# Side-chain substitutions in a minibinder against PqqD

The target is the bacterial pyrroloquinoline quinone biosynthesis peptide chaperone PqqD.

Target sequence: MIPPDAKPALAPKARLRFDRTSGGYMLLYPERGLALNATAASILKLCDGELTVDGMVEKLRGEYLDRSAEELRRDVLEFLEEMARRGLVQVPG

Starting binder sequence: MEEYLKKLGAKVLYVVREKKTGALHVFVETKTGFHKLLIDRKNPNVIEFEFIKDRKDLKEKFRKFVKENKEDVEVLLN

Computed backbone of the complex, before any changes:
């Protein structure tokens, strides 16, 4: 469970990269990667260690106008918890 | 998933399904190499992939995965 004051950041081993062949973003780490949909890419672009989850949700609301803030927050938290479980996002604190 | 594979020019070589979750382990050849993909509806925002050095290693990884998970998986393409 991600604390409300945490500021998620990409793990040092992981890099976000746009892939021209597929036309989407990938999260690359040693010998492996994740092909990301638009939502996952938008979330990971904000994982710079400077924003809380609520801060990230606020920035995303302008991009996802058809979702409630509560729905977006839930989706962001679920995604970040999975990325943290995989060791791809760090949640210090 | 079909659109992602088409964009990569992927040739599907082996497909294994996890019985419990329905997740698909898809072993593919592309112009740039060989990959093992994991497609899981519980994680719909991502397709996980692993770079595999060559066809021999891909085949060996497939065989080992099936052997180690024998009763938990179903081979759909070999």
């Amino acid at each position: 469970m991600i604390p409300p004051d945490a500021k998620p950041a990409l793990a040092p081993k992981a890099r976000l990269r746009f892939d021209r062949t597929s036309g989407g973003y990938m999260l690359l780490y040693p010998e492996r990667g994740l092909a990301l949909n638009a939502t996952a890419a938008s979330i990971l672009k904000l994982c710079d260690g400077e924003l809380t989850v609520d801060g990230m949700v606020e920035k995303l609301r302008g991009e996802y106008l058809d979702r409630s803030a509560e729905e977006l927050r839930r989706d962001v938290l679920e995604f970040l918890e999975e990325m943290a479980r995989r060791g791809l996002v760090q949640v210090p604190g | 998933m079909e659109e992602y594979l088409k964009k990569l020019g992927a040739k599907v070589l082996y497909v294994v399904r996890e019985k419990k979750t329905g997740a698909l382990h898809v072993f593919v050849e592309t112009k740039t190499g060989f990959h093992k993909l994991l497609i899981d509806r519980k994680n719909p925002n991502v397709i996980e992939f692993e770079f595999i050095k060559d066809r021999k290693d891909l085949k060996e990884k497939f065989r080992k995965f099936v052997k180690e998970n024998k009763e938990d998986v179903e081979v759909l393409l070999n």

All structures and effects on binding described here come from computational prediction, and none has been measured.

1. Changing binder lysine 7 to tyrosine is expected to weaken binding. In the starting design, which serves as the first parent, Lys7 lies in the first helix, rests against target Ser22 and forms a hydrogen bond to that residue's backbone. Tyrosine keeps the contact but loses the hydrogen bond, perhaps because a rigid ring cannot place its donor group where the flexible lysine can. The starting design remains the parent.

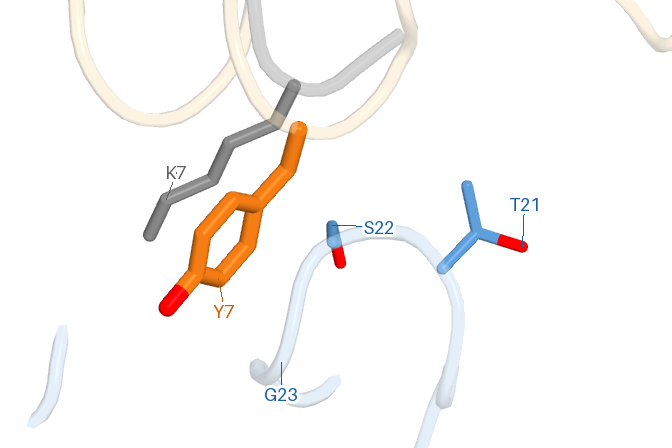
Binder lysine 7 (gray) to tyrosine (orange), with target Thr21, Ser22 and Gly23 in blue. These views use one predicted model apiece and draw its polar contacts as dashes; the text follows the consensus of the predictions, so the two can differ.

2. With asparagine 45 changed to leucine, the binder is predicted to hold the target far less tightly. Asn45, in a binder loop, pairs its backbone with that of target Asn37, makes a further hydrogen bond to it, and lies against both Asn37 and target Phe79. The leucine variant cannot be placed reliably on the target, so its contacts are unknown. Leucine is similar in size but has no polar side-chain group, which suggests that the amide matters here. The substitution is discarded.

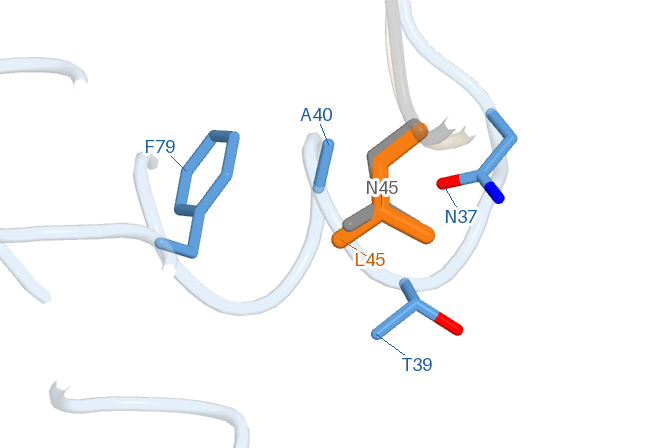
Binder asparagine 45 to leucine, with target Asn37, Thr39, Ala40 and Phe79.

3. As a result of changing phenylalanine 51 to glutamine, predicted affinity is essentially neither gained nor lost. Phe51, in the binder's fourth strand, shares a backbone hydrogen bond with target Glu31 and leans on target Glu31 and Arg32. Glutamine preserves the hydrogen bond but gives up the packing, and binder Phe49 also loses contact with target Ala35. The backbone pairing may therefore count for more than the ring at this position. The parent keeps Phe51.

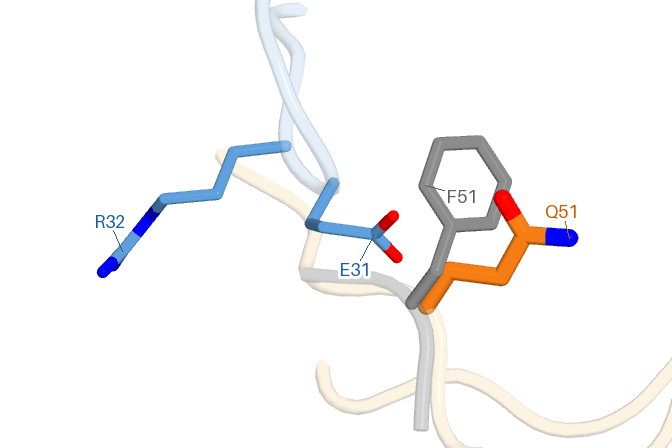
Binder phenylalanine 51 to glutamine, beside target Glu31 and Arg32.

4. Changing leucine 13 to phenylalanine is expected to leave binding about as it is. This position belongs to the binder's first strand, and neither side chain makes lasting contact with the target. Elsewhere, binder Tyr4 ceases to touch target Ser22, at no evident cost. The substitution is not carried forward.

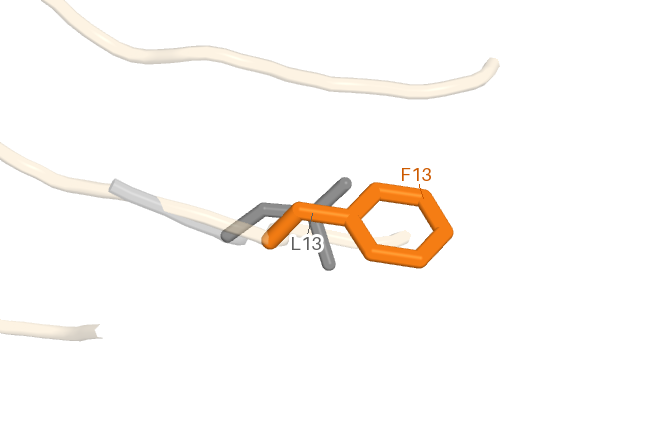
Binder leucine 13 to phenylalanine, with no target residue near enough to be shown.

5. With isoleucine 47 changed to valine, the modelled binder appears to bind the target less tightly. Ile47 sits in the binder's fourth strand and forms a backbone hydrogen bond with target Ala35, as does valine. The contacts thus do not explain the loss. Both residues are β-branched and suit a strand, so the additional carbon of isoleucine may contribute some local packing. Ile47 stays.

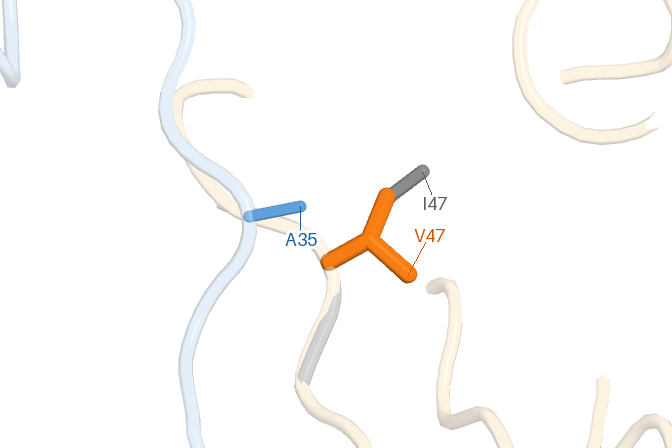
Binder isoleucine 47 to valine, beside target Ala35.

6. As a result of changing isoleucine 47 to lysine, much of the predicted affinity is lost. Where the parent pairs this residue with target Ala35, the variant has no dependable bound arrangement. Lysine has the same backbone groups to offer, but its side chain is charged, flexible and unbranched. Taken with the valine result, this suggests that the position needs a hydrophobic side chain of sufficient size, possibly to steady the strand. The parent is unchanged.

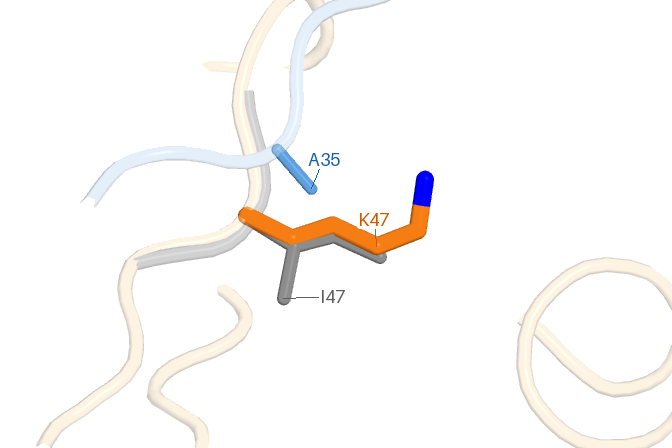
Binder isoleucine 47 to lysine, beside target Ala35.

7. Changing valine 46 to isoleucine is expected to improve binding. Val46, in the binder's fourth strand, lies against the hydrophobic target residues Leu34 and Phe79. Isoleucine maintains steady contact only with Leu34, so the gain does not come from reaching new partners. A plausible reading is that the larger side chain fits this nonpolar surface better while preserving the β-branching that favors a strand. The Ile46 variant becomes the parent.

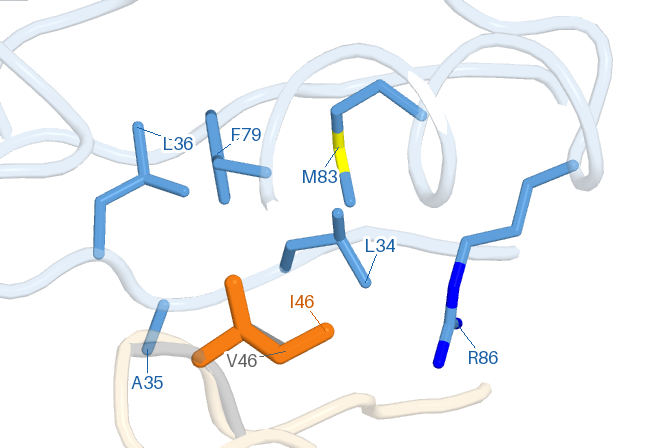
Binder valine 46 to isoleucine, with nearby target residues including Leu34, Leu36, Phe79 and Met83.

8. With asparagine 43 changed to aspartate, the binder is predicted to bind much less tightly. Asn43 occupies a binder loop and touches Glu82 on a target helix. Aspartate forms a salt bridge with target Arg86, but it also brings a negative charge close to Glu82. Repulsion between the carboxylates probably outweighs the attraction, which illustrates why a new charge must be judged against all of its neighbors. The parent keeps Asn43.

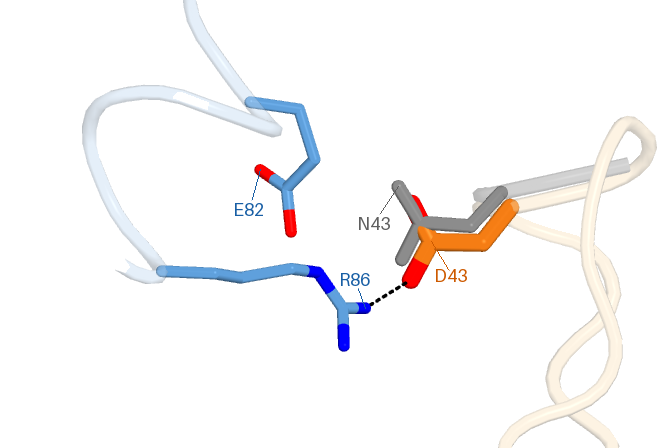
Binder asparagine 43 to aspartate, with target Glu82 and Arg86.

9. As a result of changing glutamate 48 to isoleucine, computed affinity falls sharply. From the binder's fourth strand, Glu48 forms salt bridges with target Arg32 and Arg86 and rests against target Leu34. No trustworthy placement on the target emerges for the variant. Isoleucine might suit Leu34, but it cannot balance the positive charge of the arginines, and that is the likely reason for the loss. Glu48 is retained.

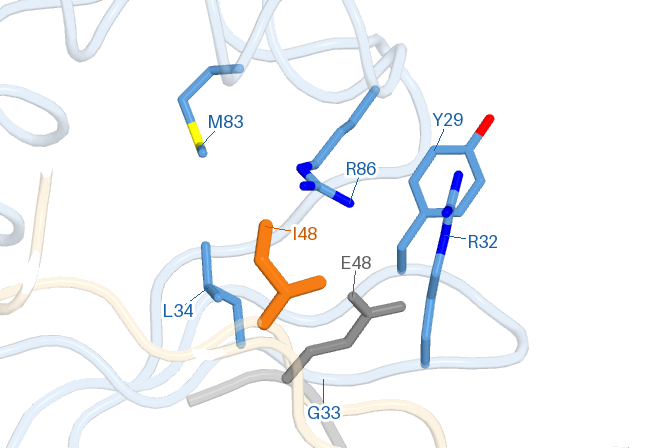
Binder glutamate 48 to isoleucine, with nearby target residues including Arg32, Leu34 and Arg86.

10. Changing phenylalanine 49 to lysine is expected to leave binding roughly unchanged. Phe49, also in the binder's fourth strand, covers target Met26, Leu28, Gly33, Leu34 and Ala35, and its backbone forms a hydrogen bond with that of Gly33. Lysine keeps this bond but packs only against Met26, while binder Phe51 gains contact with target Leu28. The long hydrocarbon portion of lysine, helped by Phe51, may make up for the missing ring. The parent keeps Phe49.

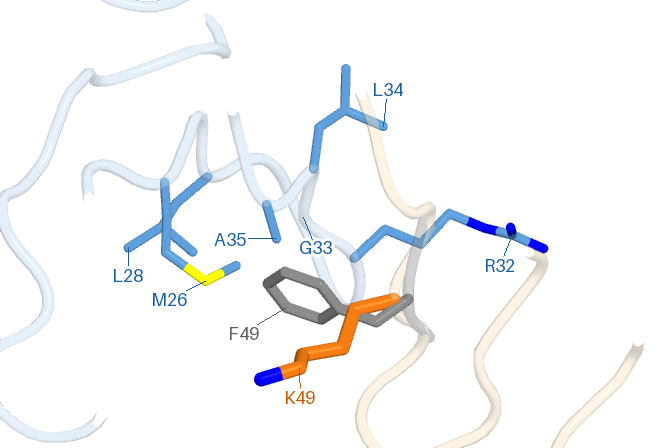
Binder phenylalanine 49 to lysine, with target Met26, Leu28 and Arg32 through Ala35.

11. With threonine 30 changed to isoleucine, the modelled binder appears to bind the target more tightly. Position 30 lies in a binder loop, where neither residue makes sustained contact with the target, so the contacts offer no explanation. Any benefit of the more hydrophobic side chain is presumably indirect, perhaps through the binder's own fold. The design carrying both Ile30 and Ile46 becomes the parent.

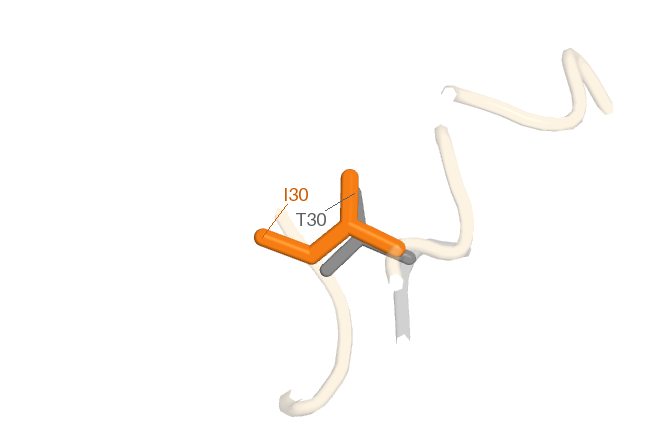
Binder threonine 30 to isoleucine, with no target residue close enough to appear.

12. As a result of changing asparagine 43 to aspartate in this new parent, a large loss of affinity is predicted. Binder Asn43 now only grazes target Glu82 and Arg86. Aspartate again pairs with Arg86 while sitting near the like charge of Glu82. Because asparagine has so little contact to lose, the penalty more likely comes from introducing the charge than from removing the amide. The substitution is discarded.

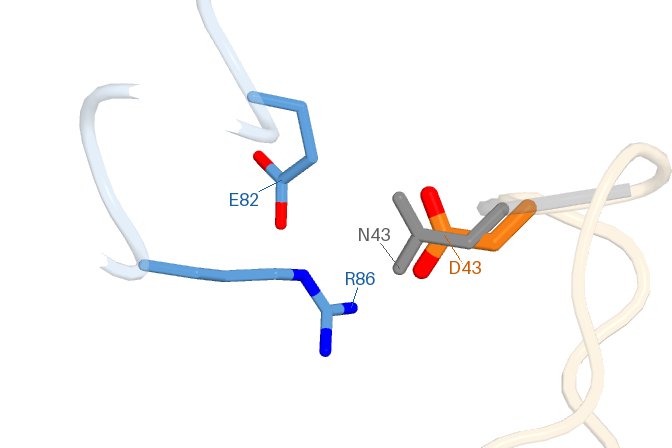
Binder asparagine 43 to aspartate, shown alongside target Glu82 and Arg86.

13. Changing leucine 8 to histidine is expected to weaken binding greatly. Leu8, in the binder's first helix, has only marginal contact with target Asp19, Thr21 and Ser22. Histidine settles against Ser22, and binder Tyr4 loses its own contact with that residue. The same Tyr4 contact disappears without penalty in trial 4, so it is unlikely to explain this result alone. The polar ring may instead disturb how the helix sits against the rest of the binder. Leu8 stays.

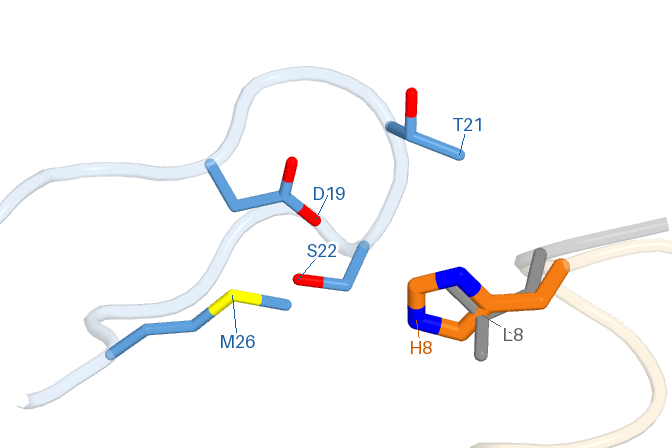
Binder leucine 8 to histidine, with target Asp19, Thr21, Ser22 and Met26.

14. With phenylalanine 49 changed to serine, the binder is predicted to bind far less tightly. The backbone hydrogen bond to target Gly33 survives, but this position loses all its packing against target Met26, Leu28 and Gly33 through Ala35. In contrast to the lysine variant, binder Phe51 picks up no new contact. Serine is probably too short and polar to cover this largely nonpolar patch, and backbone pairing alone seems insufficient. The parent is unchanged.

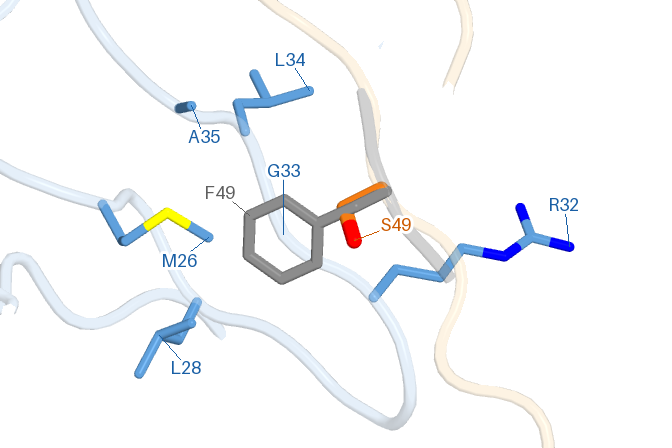
Binder phenylalanine 49 to serine, with target Met26, Leu28 and Arg32 through Ala35.

15. As a result of changing lysine 56 to glutamate, computed affinity shows no clear gain or loss. The position is in the binder's second helix, and neither residue engages the target steadily. Reversing the charge is presumably tolerated because the side chain has no partner across the interface. The parent keeps Lys56.

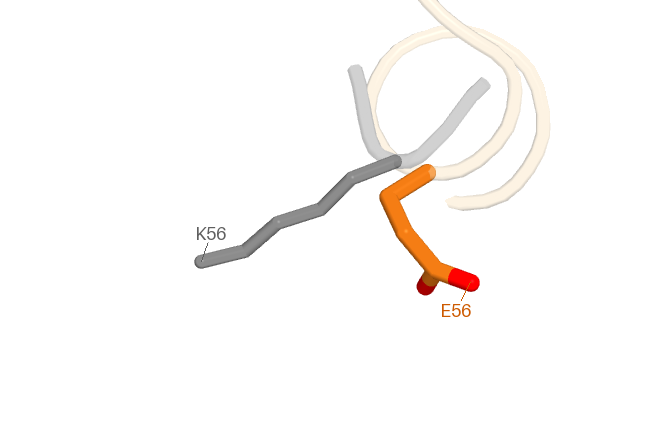
Binder lysine 56 to glutamate, with no target residue near enough to be drawn.

16. Changing phenylalanine 49 to isoleucine is expected to leave binding much as it is. Isoleucine retains the backbone hydrogen bond with target Gly33 and touches target Gly33 and Ala35, but gives up the ring's contacts with Met26, Leu28 and Leu34. Binder Phe51 now reaches target Met26, Leu28 and Gly33, while binder Glu50 loses contact with target Arg32. As in the lysine variant, Phe51 seems to compensate by covering part of the vacated surface. The substitution is not carried forward.

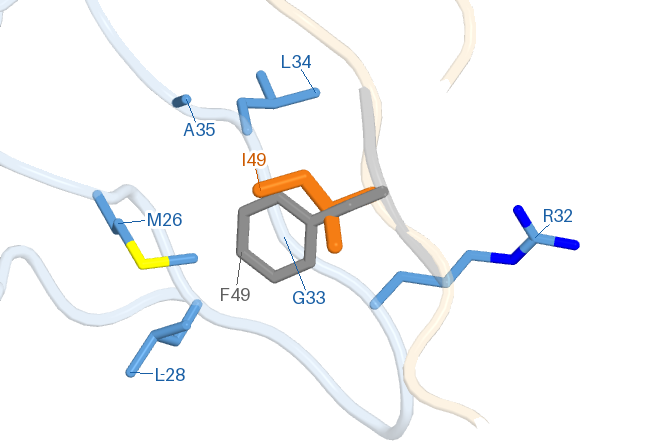
Binder phenylalanine 49 to isoleucine, with target Met26, Leu28 and Arg32 through Ala35.

The best design overall carries two substitutions, threonine 30 to isoleucine and valine 46 to isoleucine. It is predicted to bind better than the starting design, and its interface is modelled with confidence.

Final binder sequence: MEEYLKKLGAKVLYVVREKKTGALHVFVEIKTGFHKLLIDRKNPNIIEFEFIKDRKDLKEKFRKFVKENKEDVEVLLN

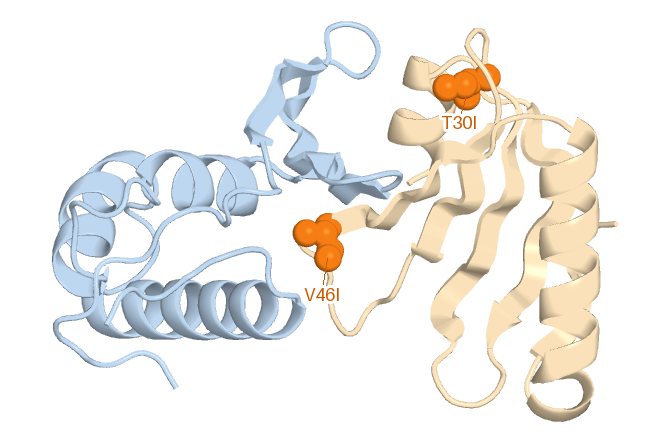
The whole final complex, with the target in pale blue, the binder in pale orange and the side chains that differ from the start as orange spheres.

The predictions favor a binder that lays its fourth strand and the preceding loop along target residues 31 to 37. Backbone hydrogen bonds join binder Asn45, Ile47, Phe49 and Phe51 to target Asn37, Ala35, Gly33 and Glu31, respectively. Along this segment, the preferred side chains are asparagine at 45 for hydrogen bonding to target Asn37, isoleucine at 46 against target Leu34, and isoleucine at 47. Glutamate is favored at 48, near the target's arginines, and its salt bridge to Arg86 persists in the final design.

Binder position 49 appears to need enough hydrocarbon to help cover the target patch around Met26, Leu28 and Ala35. Phenylalanine serves, as do isoleucine and lysine when Phe51 shares the surface. Position 51 itself accepts glutamine, although this is tested only with Phe49 present. Beyond the strand, the predictions favor keeping binder Lys7 and Leu8 near target Ser22 and a neutral asparagine at 43, and they favor isoleucine at 30 for reasons the contacts do not reveal.

The changes predicted to cost the most are histidine at binder position 8, aspartate at 43 beside target Glu82, hydrophobic replacements for Asn45 or Glu48, lysine at 47 and serine at 49. Tyrosine at 7 and valine at 47 carry smaller predicted penalties and are also best avoided.